Redesigning an antibody Fv against a bacterial HIRAN domain-containing protein

The target was a bacterial HIRAN domain-containing protein: MNTMQYQPSRHIMDFHLAGFAYCDGLDVIEELRLGQAVQLVREEGNPHDPDAVAVLYKNTKIGYVPAQYNGLFSTLLYYGHGDILEARIQMVNLETHPERQFRVVVKVTDARGDVGA

The starting Fv, with VH and VL each numbered sequentially: VH: QVQLVQSGAEVKKPGASVKVSCKAFGYTSLAYLIHWVRQAPGQGLEWVGWIHMLIVGTNYAQKFQGRVTMTRDTSISTAYMELSRLRSDDTAVYYCARAKGRRSKDAIWGQGTMVTVSS VL: DIQMTQSPSSVSASVGDRVTIACRASESVSNYLNWYQQRPGKAPQLLIYAASKLASGVPSRFSGSGSGTDFTLTINSLQPEDFATYYCQQMNLRQVTFGGGTKLEIK

A model of the two together, with the target as the first chain:
């Protein structure tokens, strides 16, 4: 039914990538450019946060969704709705404080019918 | 291939500072860490810290916090380690070593720089 | 800081022997554990990275194992060129710590 049908993607959240220094993003640092796709992966069993959502680039963990924002994504991923999420690198600034070097934007597939939006 | 060449031996008095350089040769990106590791005569290896050559980032061993500063000049592919308020137990060979990240399969070490602190 | 305890501090062995060196971390370092070989008067050289993977050009008689807190370097069929001091190194959570070293003497 909904195959081949256009469905727009809508911005739902963006954030500074958390915890980059504790992950392996330096192994792929030359590939981390504006617009590159990343994956949101639920990290069930994380001893510090059961709702933790890791951010991966080509199977390399580069950081986390900040804890204050991860609840929505953790819930969607837990119930198998990860396919409606598109996450991309929104900003790279290698000359700023390490906590502000990367931003990720997340969009969601809008599956509503054409209602003028 | 990549080679790390360090500045020459230094003799310092207690209370002074020393700045050791580590220049990378070869056409490579700057996407790597430079670690600084020291070895006192007859002793083991002791990590001092690392600096990333591409992005802003340093990390120092707790023992050296407040006494060490690591900088870089990306235009000449050179890292620097400055250790201040020197004392006799800072006498060591200071190495720089290149690694891409935490799981680097290759490591290149400089030749070492002898720093002698004598009263 | 994470403390790395390496044992034994020295070992004497004959050519052809199997030698095992242990390294223990005070808290989990996952698999971010390297092994280095240092010959007298030389800079250290990487043997094992990520706990168990051989660095480029390292003979297969060297192997690493372990995860978390307990790690082992094994040299099967010891050769005369393996006379050196061996160090473990952890690189978890932004910090790097070396073990105290194991001097391997060949009889």
């Amino acid at each position: 039914m909904n195959t081949m049908q256009y469905q727009p993607s809508r911005h739902i959240m963006d954030f500074h990538l958390a915890g980059f220094a504790y992950c392996d993003g330096l192994d792929v640092i030359e590939e981390l450019r504006l617009g590159q796709a990343v994956q949101l992966v639920r990290e069930e069993g994380n001893p510090h946060d059961p709702d933790a959502v890791a951010v991966l680039y080509k199977n390399t963990k580069i950081g986390y969704v900040p804890a204050q924002y991860n609840g929505l994504f953790s819930t969607l991923l837990y119930y198998g709705h990860g396919d409606i999420l598109e996450a991309r690198i929104q900003m790279v600034n290698l000359e700023t404080h390490p906590e502000r070097q990367f931003r990720v934007v997340v969009k969601v597939t809008d599956a509503r019918g054409d209602v003028g939006a | 291939q990549v080679q790390l060449v360090q500045s020459g031996a230094e003799v310092k008095k207690p209370g002074a500072s020393v700045k050791v350089s580590c220049k990378a040769f070869g056409y490579t990106s700057l996407a790597y860490l430079i670690h600084w590791v020291r070895q006192a005569p007859g002793q083991g290896l002791e990590w001092v810290g690392w600096i990333h050559m591409l992005i802003v980032g340093t990390n120092y061993a707790q023992k050296f916090q407040g006494r060490v500063t690591m900088t870089r000049d990306t235009s000449i592919s050179t890292a620097y380690m400055e250790l201040s308020r020197l004392r006799s137990d800072d006498t060591a060979v200071y190495y720089c070593a290149r690694a891409k990240g935490r799981r680097s399969k290759d490591a290149i070490w400089g030749q070492g720089t002898m720093v002698t602190v004598s009263s | 800081d994470i403390q790395m305890t390496q044992s034994p501090s020295s070992v004497s062995a004959s050519v052809g022997d199997r030698v095992t060196i242990a390294c223990r971390a005070s808290e989990s370092v996952s698999n971010y554990l390297n092994w280095y070989q240092q010959r007298p008067g030389k800079a250290p050289q990487l043997l094992i990275y990520a706990a168990s993977k051989l660095a480029s050009g390292v003979p297969s008689r060297f192997s690493g194992s372990g995860s978390g807190t307990d790690f082992t370097l094994t040299i099967n069929s010891l050769q005369p060129e393996d006379f050196a001091t061996y160090y473990c190194q952890q690189m978890n959570l932004r910090q790097v710590t070396f073990g105290g070293g194991t001097k391997l003497e060949i009889k």

All structures and binding outcomes described here are computer predictions, not measurements.

1. The first variant was VH R102K, and the predicted outcome was essentially no change in affinity. VH Arg102, in CDR-H3, had formed a salt bridge with target Asp24, rested against Cys23 and hydrogen-bonded to the Tyr22 backbone. Lysine kept the first two interactions but not the third. VL Arg94 also lost its hydrogen bond to target Tyr22, while VH Trp50 and Ile55 picked up target Ala21 and Phe20, respectively. Either positive side chain seemed adequate beside the aspartate, and the starting sequence remained the working design.

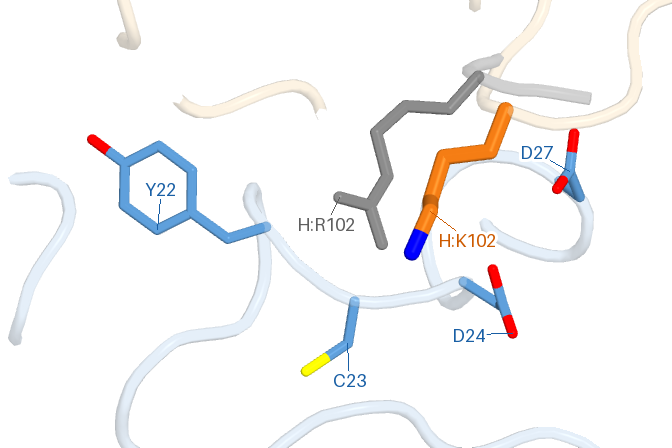
VH R102K, with the old side chain in gray, the new one in orange and target Tyr22, Cys23, Asp24 and Asp27 in blue. In every panel, a dashed line is a polar contact in that particular model; the text goes by what most predictions agree on, which may be fewer bonds.

2. Against the target, the VH V56A form was predicted to perform worse than the working design, and it was set aside. VH Val56 had tied CDR-H2 to a target loop through a main-chain hydrogen bond with Leu94, another from its backbone to Gln101, and packing against Glu95. The alanine variant could not be placed reliably. Alanine can make the same backbone bonds, so the branched valine may have mattered for packing or for holding the chain in a suitable shape.

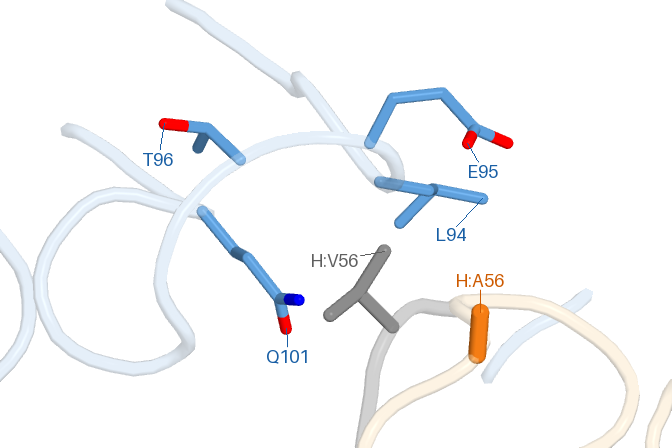
VH V56A, laid onto the working design's pose, beside target Leu94, Glu95, Thr96 and Gln101.

3. By prediction, VH I55Y left the Fv binding about as tightly as before. VH Ile55 had lain against the hydrophobic target residues Leu26, Ile29 and Leu94. Tyrosine kept these and reached Phe20 and Gln101 too. Meanwhile VH Arg103 gained a salt bridge to target Asp27, and VH Leu54 lost touch with target Ile29. The site apparently had room for a ring but drew no net benefit from it, so isoleucine stayed.

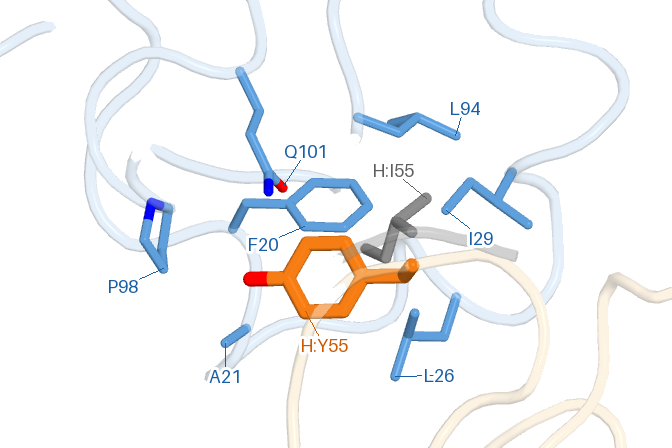
VH I55Y among target Phe20, Leu26, Ile29, Leu94 and Gln101.

4. For VH K100E + VL Y32L, the predicted outcome was a loss of affinity. VH Lys100 had leaned on target Asp27 and hydrogen-bonded to its backbone, while VL Tyr32, in CDR-L1, had packed against target Asp24 and hydrogen-bonded to it. No dependable bound structure emerged for the variant. Glutamate would bring negative charge to an acidic surface, and leucine has no hydroxyl to offer, so either mutation could have been responsible. Neither was kept.

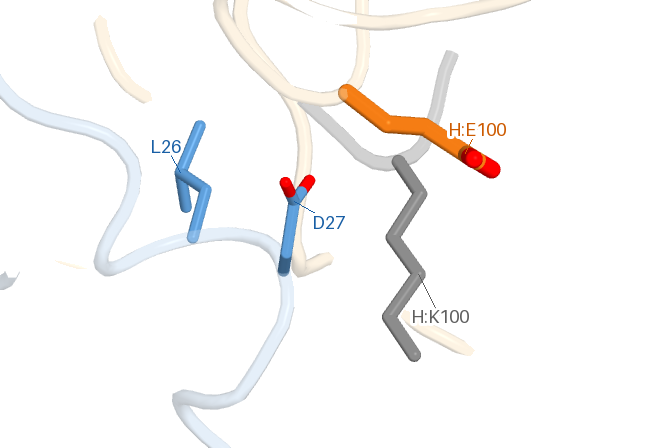
VH K100E beside target Leu26 and Asp27.

5. The VH G101R + VL Y32S form performed worse than the working design in the calculations and was discarded. VH Gly101 had only grazed target Asp27, and the variant's placement was too uncertain to reveal new contacts. Arginine might look suited to an aspartate, but it may have crowded an already basic CDR-H3. Equally, serine may have been too short to reach target Asp24 as VL Tyr32 had. Both variants lacking that tyrosine had now fared worse, though neither isolated its role.

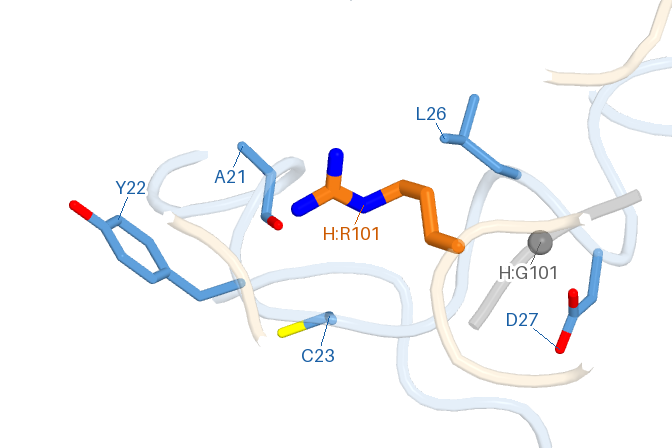
VH G101R, superposed on the working design's pose, near target Tyr22, Cys23, Leu26 and Asp27.

6. VH S29Y was expected to leave the Fv binding less tightly. VH Ser29, in CDR-H1, had hydrogen-bonded to Glu30 on a target helix. Tyrosine also carries a hydroxyl, but much farther from the backbone, so it plausibly could not reproduce that geometry. There was no trustworthy model of the complex in which to check this. Serine was retained.

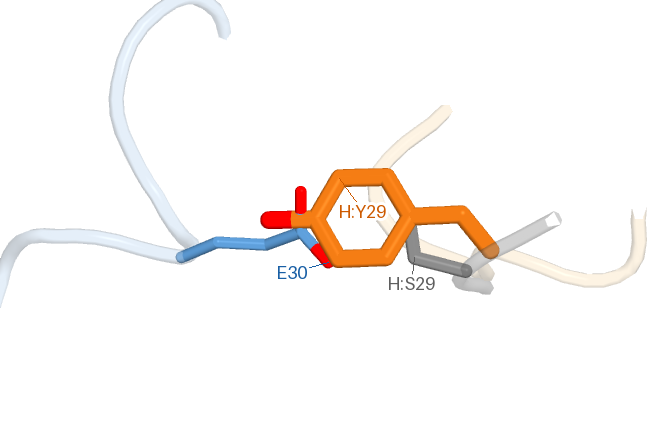
VH S29Y, overlaid on the working design's pose, next to target Glu30.

7. Next came VH A31V, with a predicted loss of affinity. VH Ala31, also in CDR-H1, had set its methyl group against target Glu30. How the valine variant would sit was unresolved, but a reasonable reading was that this close approach left little room for a branched side chain. The working design kept alanine.

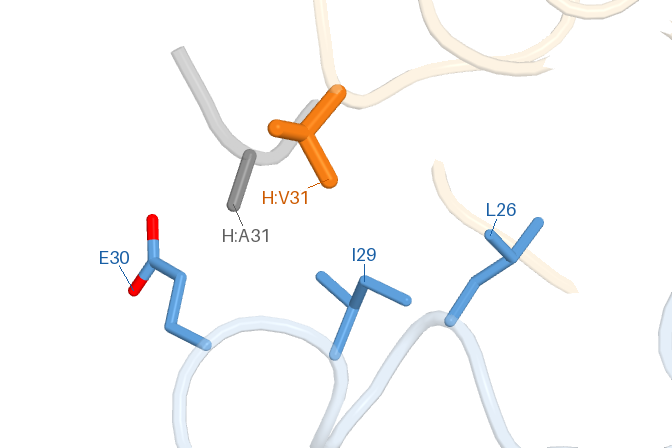
VH A31V facing target Leu26, Ile29 and Glu30.

8. Against the target, the VL R94P form was computed to perform better than the working design, and it took over that role. VL Arg94, in CDR-L3, had both packed against target Tyr22 and hydrogen-bonded to it. Proline kept only the packing, and across the interface VH Ile55 exchanged target Ile29 for Phe102. Proline rings often sit well against aromatic side chains and also stiffen loops, either of which could have helped. The hydrogen bond looked dispensable, as it had in the first variant.

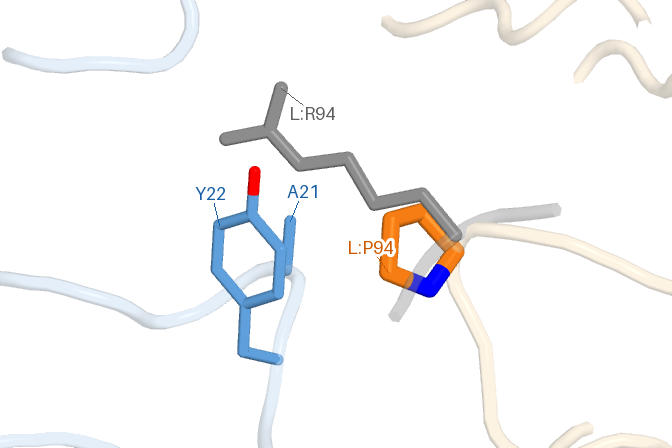
VL R94P beside target Ala21 and Tyr22.

9. According to the prediction, VH G57L left the Fv binding more tightly. VH Gly57, in CDR-H2, had made no lasting contact, whereas leucine reached target Phe20, Leu26 and Pro98. It thus spanned nonpolar groups from the target's helical region and a neighbouring loop, and burying that surface was the likely source of the gain. The mutation joined VL R94P in the working design.

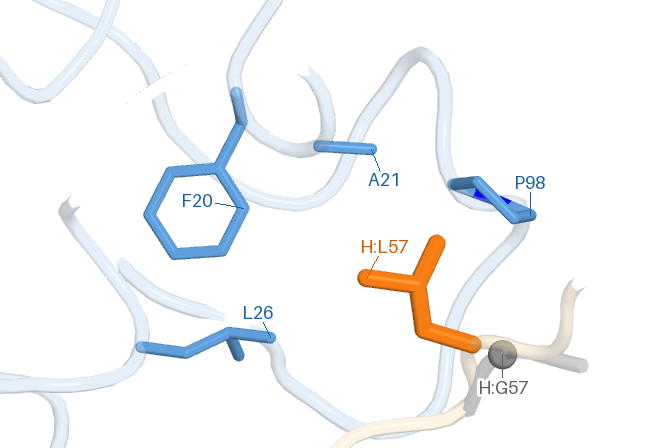
VH G57L with target Phe20, Ala21, Leu26 and Pro98.

10. For VH T58E + VH G101A, the predicted outcome was a gain of affinity, and both mutations were carried forward. Neither threonine nor glutamate at VH position 58 engaged the target consistently. VH Ala101, however, settled against target Leu26 and Asp27, where glycine had merely brushed the aspartate, and VH Ile55 added a contact with target Phe20. A methyl group filling a small gap was an attractive explanation, but the mutations were never separated, and an indirect contribution from VH Glu58 remained possible.

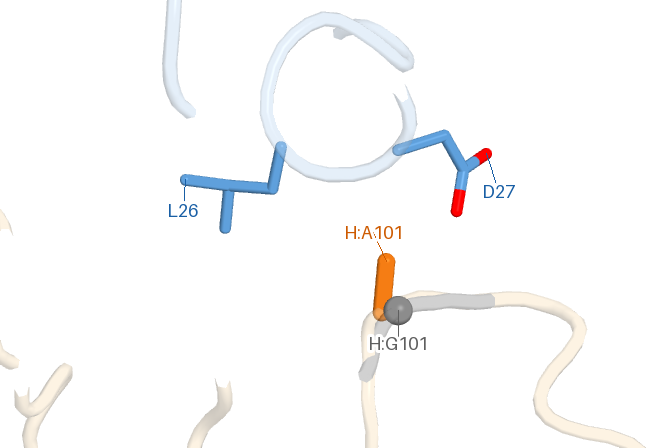
VH G101A next to target Leu26 and Asp27.

11. The VL S30G form was predicted to perform on a par with the working design. This CDR-L1 position made no persistent contact with the target as either serine or glycine, which probably explained why removing the side chain mattered so little. The mutation was not adopted.

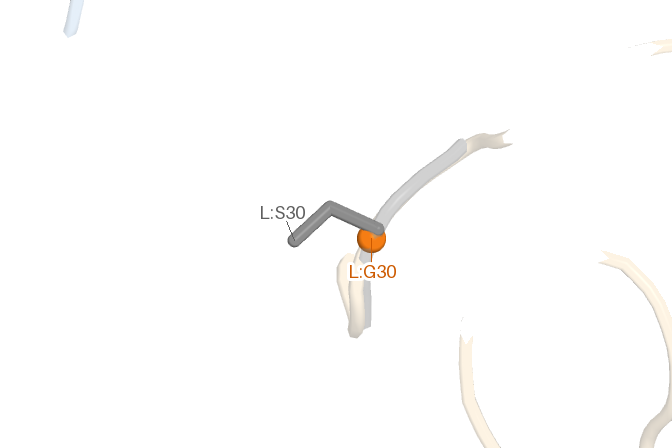
VL S30G, with no target residue near enough to be drawn.

12. VH A31R was expected to leave the Fv binding far less tightly, and it was rejected. VH Ala31 had still been tucked against target Glu30, and although arginine could in principle pair with that glutamate, the variant gave no convincing bound arrangement. Taken with the valine result, this suggested that small size mattered more here than complementary charge.

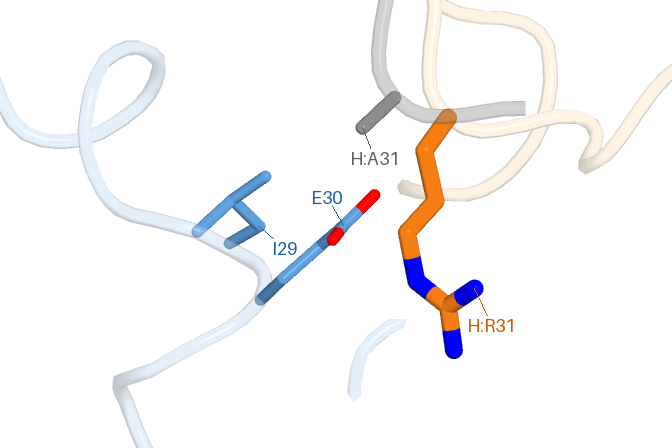
VH A31R facing target Ile29 and Glu30.

13. With VH L33I + VH L54F, the predicted outcome was a loss of affinity. VH Ile33 packed against target Leu26, which leucine had only skimmed, and VH Phe54 met the same target residues as its predecessor, Ile29 and Leu94. VH Ile55 lost its contact with target Phe20. These modest shifts did not clearly explain the result or show which mutation was responsible. Both leucines stayed.

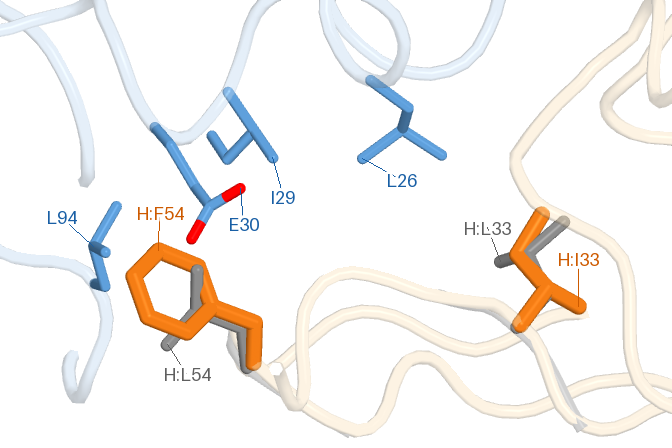
VH L33I + VH L54F near target Leu26, Ile29, Glu30 and Leu94.

14. Against the target, the VL N31S form was computed to perform about as well as the working design, which was left unchanged. Neither residue at this CDR-L1 position held a contact with the target. VH Ile55 again parted from target Phe20, this time without evident cost, so that contact alone was unlikely to account for the preceding result.

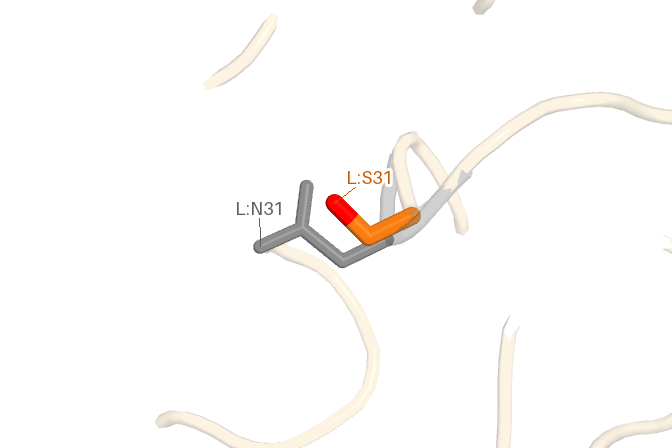
VL N31S, with no target residue within drawing range.

The best design overall carried VH G57L + VH T58E + VH G101A + VL R94P. It was predicted to bind far better than the starting Fv, with moderate confidence in the modelled interface.

Its sequence: VH: QVQLVQSGAEVKKPGASVKVSCKAFGYTSLAYLIHWVRQAPGQGLEWVGWIHMLIVLENYAQKFQGRVTMTRDTSISTAYMELSRLRSDDTAVYYCARAKARRSKDAIWGQGTMVTVSS VL: DIQMTQSPSSVSASVGDRVTIACRASESVSNYLNWYQQRPGKAPQLLIYAASKLASGVPSRFSGSGSGTDFTLTINSLQPEDFATYYCQQMNLPQVTFGGGTKLEIK

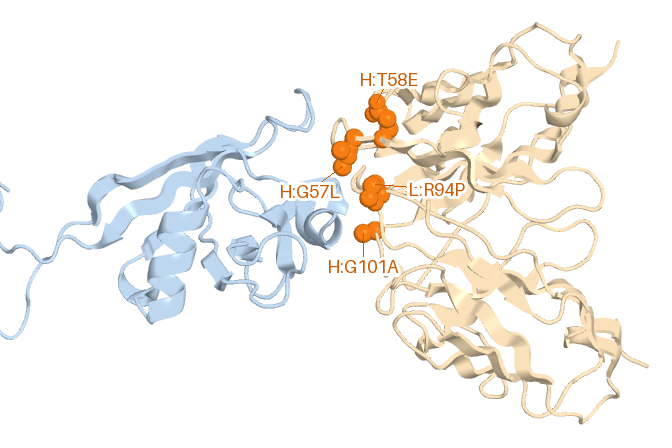
The final complex, with the target in pale blue, the Fv in pale orange and the side chains that differ from the start as orange spheres.

Overall, the predictions favored a hydrophobic CDR-H2 against the target surface formed by Phe20, Leu26, Ile29, Leu94 and Pro98. VH Leu54, Ile55 and Leu57 supplied the packing, helped by VH His52, while VH Val56 held the target loop through its backbone. Adding leucine where glycine had left nonpolar surface uncovered helped, whereas enlarging VH Ile55 to tyrosine was merely tolerated.

Around target Asp24 and Asp27, they favored basic and hydrogen-bonding partners: VH Lys100, arginine or lysine at VH 102, VH Arg103 and VL Tyr32, with a compact alanine at VH 101. Target Tyr22 was better matched by proline than by arginine at VL 94, and target Glu30 by the small VH Ser29 and Ala31. The clearest changes to avoid were larger side chains at those two CDR-H1 positions and trimming VH Val56. On the weaker evidence of paired mutations, the predictions also argued against glutamate at VH 100, arginine at VH 101, replacing VL Tyr32, and combining VH Ile33 with VH Phe54.